Mutating a nanobody against a YceI family protein

A tryptophan in a loop near the N-terminus marks one edge of this site on a YceI family protein from Opitutaceae. The rest of the site lies mostly on β-strands, and the binder is a nanobody. All structures and binding effects described here are computed rather than measured, and they may be mistaken.

Target: MLAASEWVPLVVDRSESRIEVDVKATVGSFVGHLADYDLDVEVDPIEKRINSATLSFKFSDVETGEEKRDKHMHKWQETEKFPDVSFILRRLESTADGRYNASGQLAFHGQTQAIQFPVSVLQEGEEYLIEGEAVVDTQLFGLPIIRMFLALKVDPLVTVRMTVRGTVAEPK

Starting nanobody: QVQLQESGGGLVQAGGSLRLSCAVSGINISSFNNYWYRQAPGKQRELVAIIFYNGDTLYADSAKGRFTISRDNTKNTVYLQMDNLKPEDTAVYYCNAARNGSSYWGQGTQVTVSS

Computed backbone of the complex, before any changes:
Amino acid sequence: MLAASEWVPLVVDRSESRIEVDVKATVGSFVGHLADYDLDVEVDPIEKRINSATLSFKFSDVETGEEKRDKHMHKWQETEKFPDVSFILRRLESTADGRYNASGQLAFHGQTQAIQFPVSVLQEGEEYLIEGEAVVDTQLFGLPIIRMFLALKVDPLVTVRMTVRGTVAEPK
Amino acid sequence: QVQLQESGGGLVQAGGSLRLSCAVSGINISSFNNYWYRQAPGKQRELVAIIFYNGDTLYADSAKGRFTISRDNTKNTVYLQMDNLKPEDTAVYYCNAARNGSSYWGQGTQVTVSS
């Protein structure tokens, strides 16, 4: 029977990690970069498995590199009313060696939805490289399709890409 | 010295309620994400609820609608209100405070729900 002290936190290397969102539109695409976030990952130090993962951030920390676009996104998302985005991993099911189907809950724009997405985990010694790609339908969170002019629109399905590199934390 | 101490567990009949407390010293709970986990004999530890440092909450499906996580920052204490308890809620309940590579666990409190 495993005790609570057998889970250890992963110390995330922010300089080697990134969370980005790819957005497509009728003419073109852009990338939002998550400038700041809190990510907590607990691993089993013996089995080298991810036992839990929690992500939280402010939507205002999603930056596209253009101030006017960022302001438009904040107005569209109603960031003053719903400033926070949170995700918690509920299940990580192996599909192949080092590959998983992650299931969890995403809270965004005042709505909570279950999401599933592929994740890969490469582990060597105390180092972990975790990569995931989630397609999120913004309409499921009560957000309208962004339209420009008569025929131009932003695809409500956005692709969130994450790369997380970290090492097992020393015991306290 | 960081310490998390659970209390409020015990034996309760199905349909009853319990309120678990996690008294924390050595850190400010408002700077951490605060979790409740549970573990039944022979099963894996599972998430019950989280209250993020910003105050947002999320619940496991088994807890949704029946359990409420909360905190009192002035008492440095995290709570889990458990209503409409079922025999399958029987487990040791653990609190955890974690953020950015720091993680602290309590020793657990037993909850037993009888028919």

Residues are numbered sequentially along each chain, not by an antibody scheme. Each variant puts one mutation into the parent, the best design so far, and is compared with it.

1. One would expect the S103N variant to bind much more weakly than the parent. In CDR3, S103 rests against target P9 and hydrogen-bonds to target E42. With asparagine, no reliable binding mode emerges. The larger amide may not fit where the short hydroxyl does.

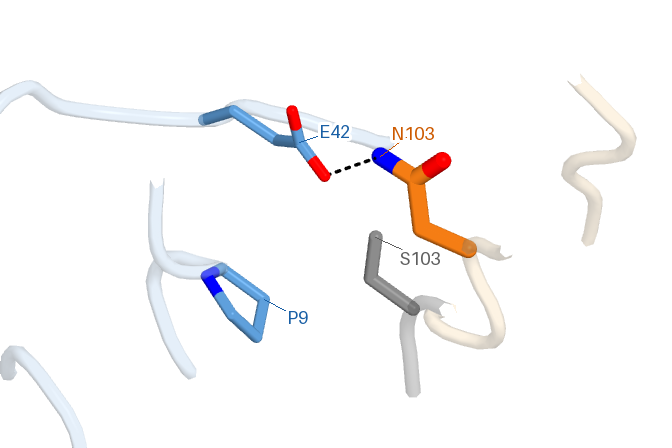
S103N near target P9 and E42, with the old side chain in gray, the new one in orange and target residues in blue. The close-ups each come from a single predicted structure, whose polar contacts are dashed; a bond that most other predictions lack is treated as absent in the text.

2. G101D, set against the parent, is predicted to be far worse. This CDR3 glycine only grazes target P9, L10, V11, D40 and A169, and the variant cannot be placed with confidence. Aspartate probably crowds a close approach, and it may also be repelled by D40.

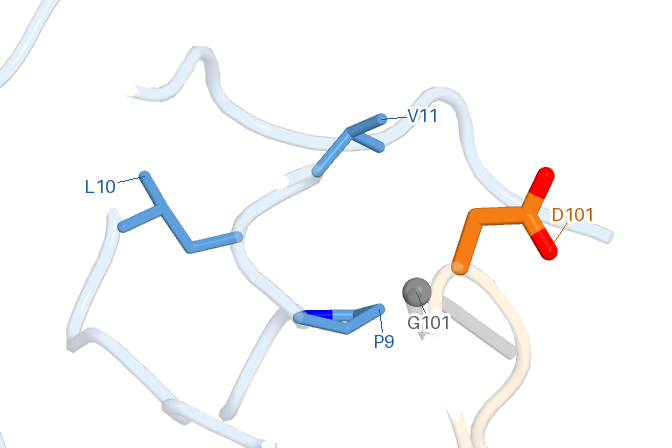
G101D laid onto the parent's pose, with target P9, L10 and V11.

3. Introduced into this binder, G101F is a large predicted setback. The glycine's light contacts give way to an uncertain complex. Since an acid and an aromatic ring both fare badly, the likely issue is lack of room, or a backbone shape that needs glycine.

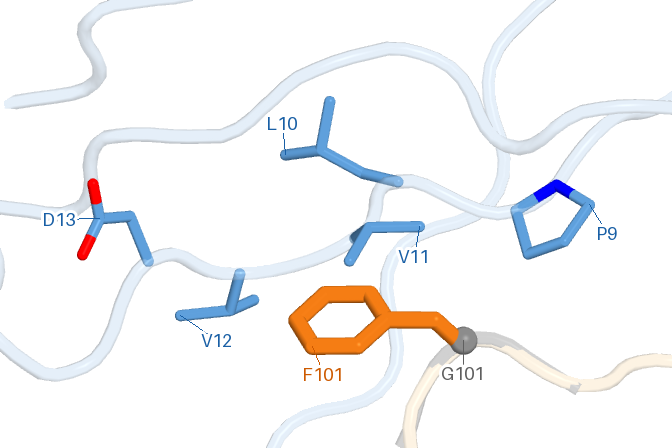
G101F laid onto the parent's pose, with target residues P9 through D13.

4. The complex bearing N100T is likely much looser than the parent's. N100, in CDR3, hydrogen-bonds to target R14 and D38, and through its backbone to target D40. The threonine variant finds no dependable position. Its shorter, branched side chain probably cannot reproduce the amide's bonds.

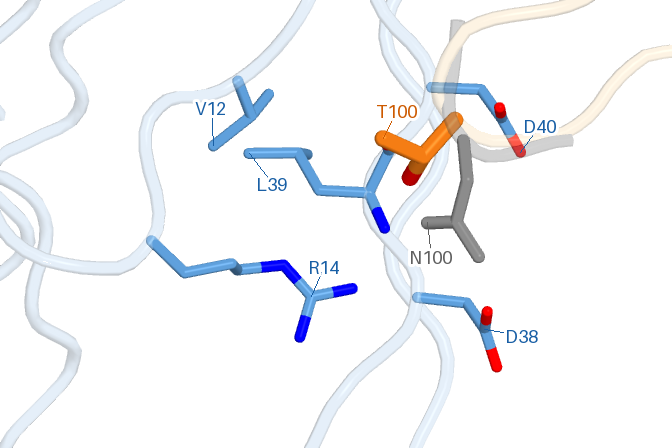
N100T laid onto the parent's pose, with target R14, D38, L39 and D40.

5. If N33D is introduced, binding is predicted to weaken sharply. N33, in CDR1, hydrogen-bonds to target D40, whereas the variant has no convincing fit. Aspartate keeps the shape of asparagine but cannot normally donate a hydrogen bond, so an attraction probably becomes a repulsion.

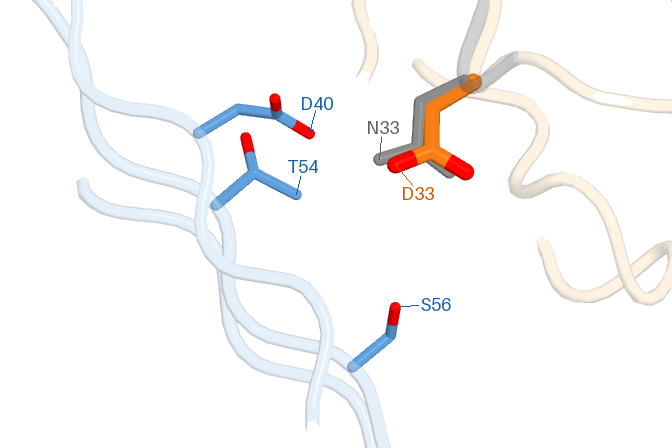
N33D laid onto the parent's pose, with target D40, T54 and S56.

6. One would expect Y35W to bind far less tightly than the parent. The binder's Y35 lies against target T54 and hydrogen-bonds to it. Tryptophan leaves the binding mode unresolved, plausibly because its double ring is too large for the space over this strand.

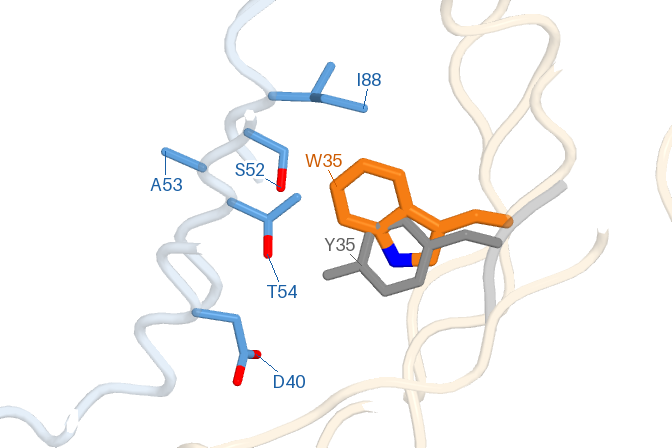
Y35W with target D40, S52, T54 and I88.

7. I50M, next to the parent, comes out worse in the prediction. I50, in CDR2, makes a nonpolar contact with target I88. Methionine keeps it and also reaches target T54, while binder Y104 loses touch with target K172. The extra reach does not pay, perhaps because a flexible chain fits less snugly than a branched one.

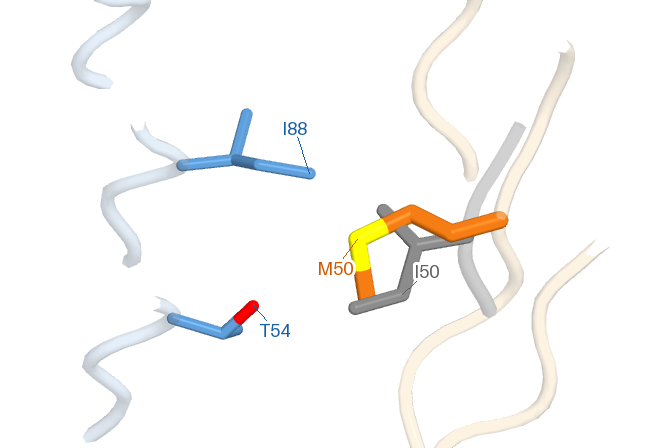
I50M with target T54 and I88.

8. Introduced into this binder, D56S is a predicted improvement. D56, in CDR2, sits close to the like charge of target D84, while serine makes no lasting contact. Relief of repulsion is the likely gain. Elsewhere, binder Y35 gains a hydrogen bond to target D40, and the backbone of binder R99 loses one. This variant becomes the parent.

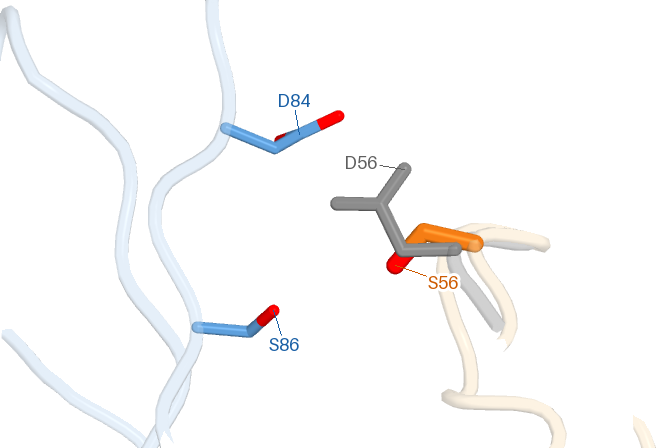
D56S with target D84 and S86.

9. The complex bearing S103V is likely far looser than the parent's. Valine touches target P9 and E42 but cannot hydrogen-bond to the glutamate, which probably leaves that charge against a nonpolar group. Binder Y35 also loses its bond to target D40. New contacts, from binder L58 to target Q105 and from the G101 backbone to D40, do not compensate.

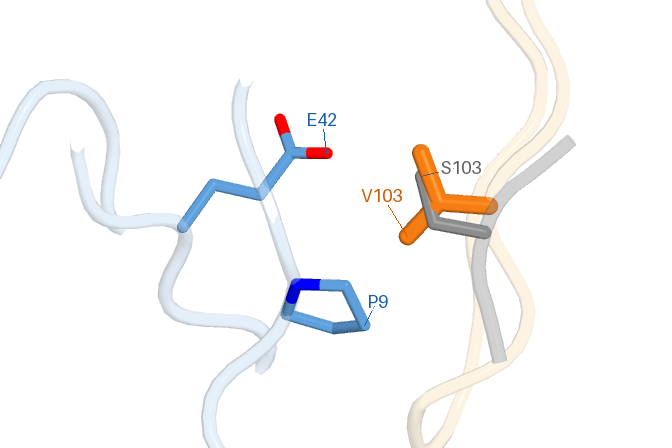
S103V with target P9 and E42.

10. If R99A is introduced, modelled binding drops steeply. R99, in CDR3, lies along target D38 and forms a salt bridge with it. Alanine has neither the reach nor the charge, and the variant has no trustworthy placement. The ion pair looks like an anchor.

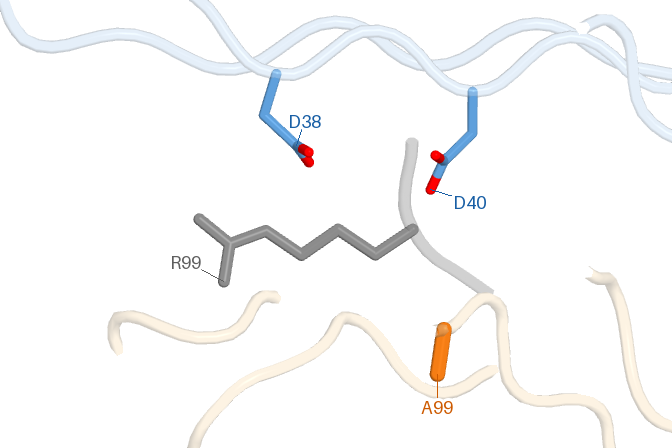
R99A laid onto the parent's pose, with target D38 and D40.

11. One would expect F52Y to bind much more weakly than the parent. The ring of F52, in CDR2, covers target T54, S56 and S86. With just one added hydroxyl, the complex becomes uncertain. Although these neighbors are polar, there may be no room at the ring's tip.

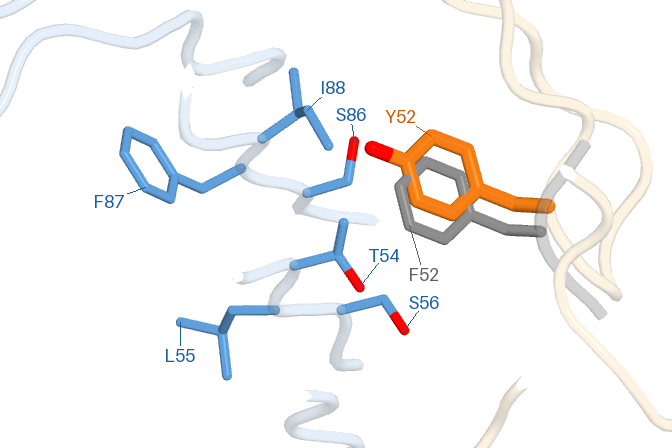
F52Y with target T54, S56, S86 and I88.

12. R99Y, measured in the model against the parent, is far worse. Tyrosine still leans on target D38, but the salt bridge is gone. Taken with the alanine variant, this suggests that bulk alone is not enough and that the positive charge matters.

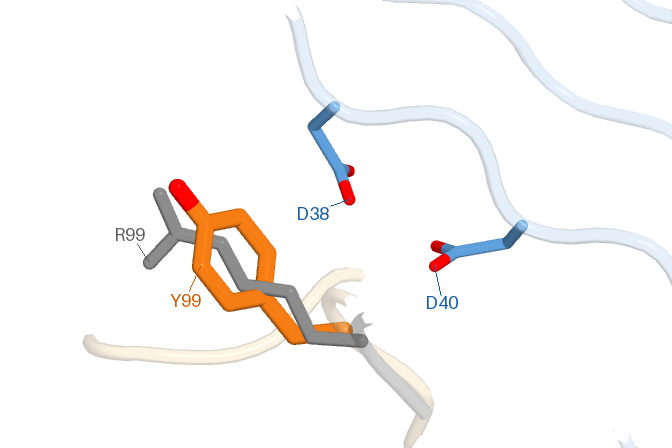
R99Y with target D38 and D40.

13. Introduced into this binder, Y35L is predicted to be about neutral. Tyrosine contacts target T54 and hydrogen-bonds to both it and target D40, whereas leucine only brushes target I88. The binder's G101 backbone picks up a bond to D40, which may offset the loss. This position seems to tolerate a smaller residue better than a larger one. The parent keeps Y35.

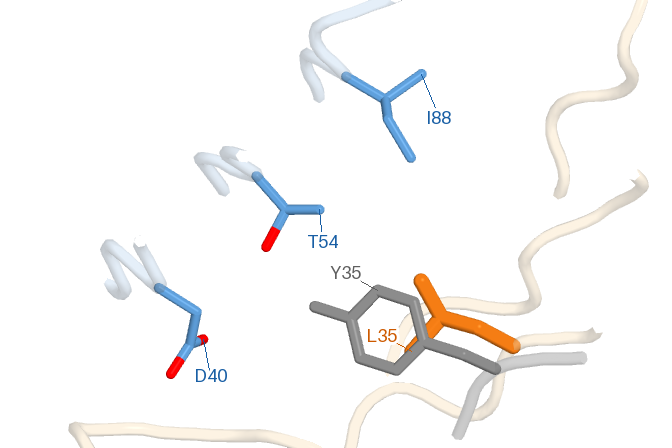
Y35L with target D40, T54 and I88.

14. The complex bearing I50Q is likely looser than the parent's. In this parent, I50 touches target T54 and I88, and glutamine keeps only I88. Binder Y35, Y37 and S56 gain contacts with target D40, S52 and D84, respectively, to no net benefit. As with methionine, a long, flexible chain seems a poorer partner for I88, and this one is also polar.

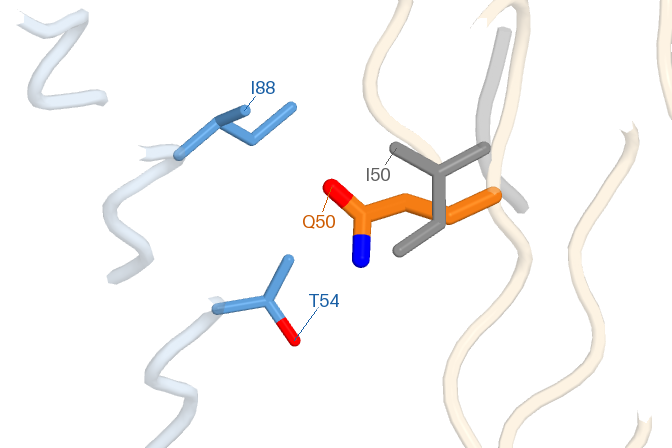
I50Q with target T54 and I88.

15. If S103D is introduced, binding is expected to weaken greatly. Serine's contact with target P9 and hydrogen bond to target E42 give way to a complex that cannot be modelled reliably. A carboxylate probably repels the glutamate that the hydroxyl bonds to.

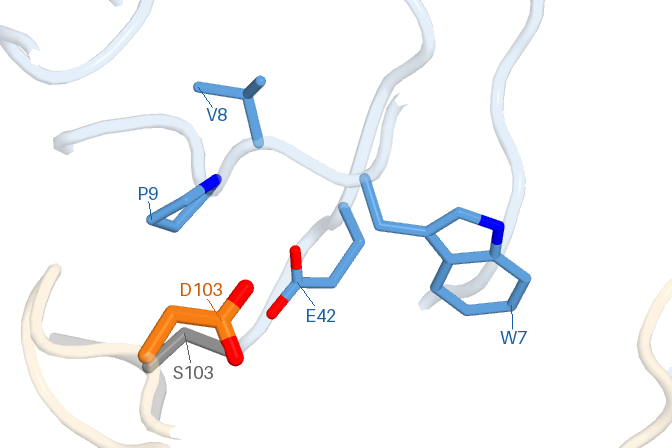
S103D laid onto the parent's pose, with target W7, P9 and E42.

16. One would expect L58Y to bind more tightly than the parent. In CDR2, L58 touches target I88, while tyrosine spans both I88 and target Q105, so its broader face probably covers the strands better. Binder Y37 gains a hydrogen bond to target S52, binder F52 reaches I88, and binder N100 settles against target D38. Meanwhile, binder L47 and Y53 loosen their hold on I88 and D38, respectively. This variant is the new parent.

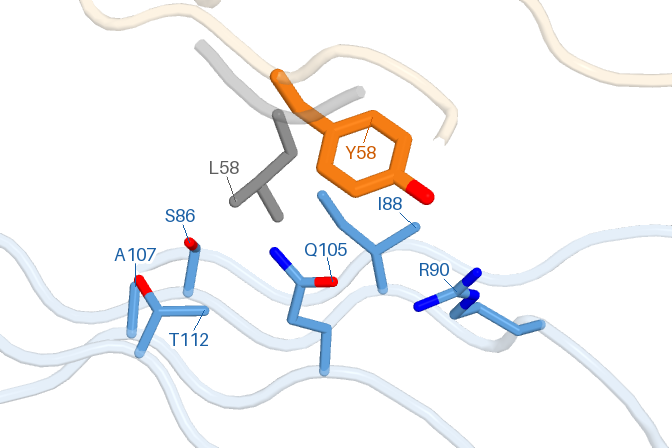
L58Y with target S86, I88, R90 and Q105.

17. Y53R, compared with the parent, is predicted to be better. By now Y53, in CDR2, barely reaches target D38, whereas arginine forms a salt bridge with it. A long, positive side chain plausibly suits this acidic patch. Binder N33 also gains a hydrogen bond to D38, and binder N54 nestles against target D84. Y53R is carried forward.

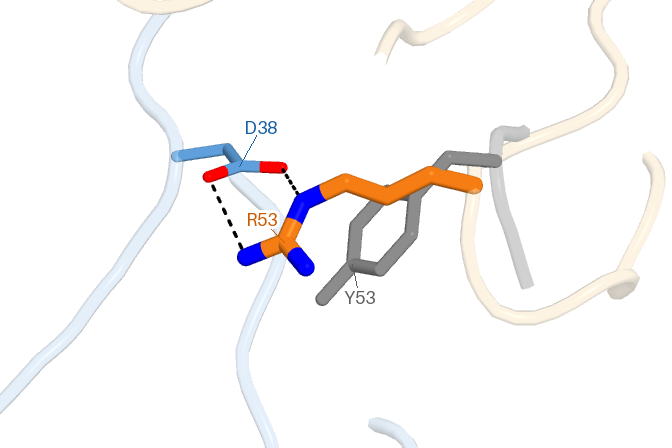
Y53R with target D38.

18. Introduced into this parent, S103D is a predicted setback. Aspartate keeps the contact with target P9 but replaces the hydrogen bond to target E42 with a close approach of like charges. The penalty is milder than in variant 15, perhaps because the improved CDR2 helps hold the complex together. The parent keeps its serine.

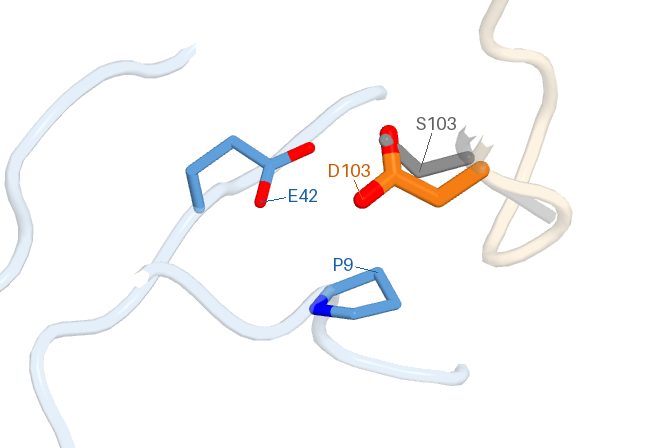
S103D with target P9 and E42.

The best design overall is variant 17, which carries D56S, L58Y and Y53R, all in CDR2. It is predicted to bind far better than the starting nanobody, and its interface is modelled with confidence.

Final nanobody: QVQLQESGGGLVQAGGSLRLSCAVSGINISSFNNYWYRQAPGKQRELVAIIFRNGSTYYADSAKGRFTISRDNTKNTVYLQMDNLKPEDTAVYYCNAARNGSSYWGQGTQVTVSS

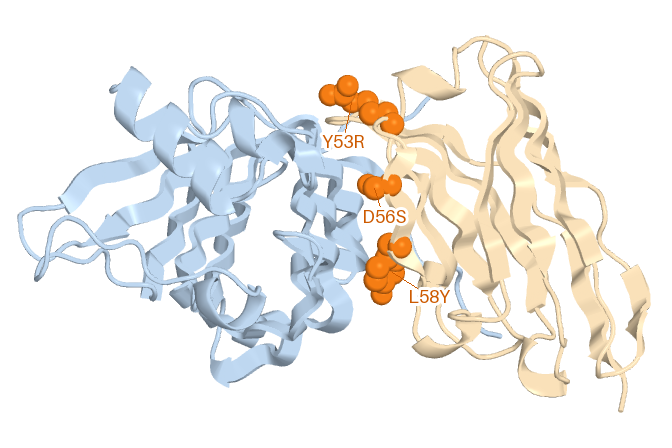
The final complex, with the target in pale blue, the binder in pale orange and the side chains that differ from the start as orange spheres.

The predictions favor a binder that meets this target's acids with positive charges and hydrogen-bond donors. Target D38 pairs with arginines at binder positions 53 and 99. Binder N33 bonds to target D38 and D40, N100 to target L39 and D40, and a small hydroxyl at 103 to target E42. Near target D84, a neutral serine at 56 is preferred to aspartate.

Around target I88 and T54, the predictions favor close-fitting nonpolar and aromatic side chains: isoleucine at binder position 50, phenylalanine at 52 and tyrosine at 58, with either tyrosine or leucine at 35. In the final model, framework Y37, R45 and W105 surround target W7, and binder D61 pairs with target R90, though no variant tests these positions.

The predictions argue against acids facing target D40, E42 or D84, and against giving up the charge at binder position 99 or the amide at 100. They also disfavor long, flexible replacements at 50 and added bulk at 35, 52, 101 or 103.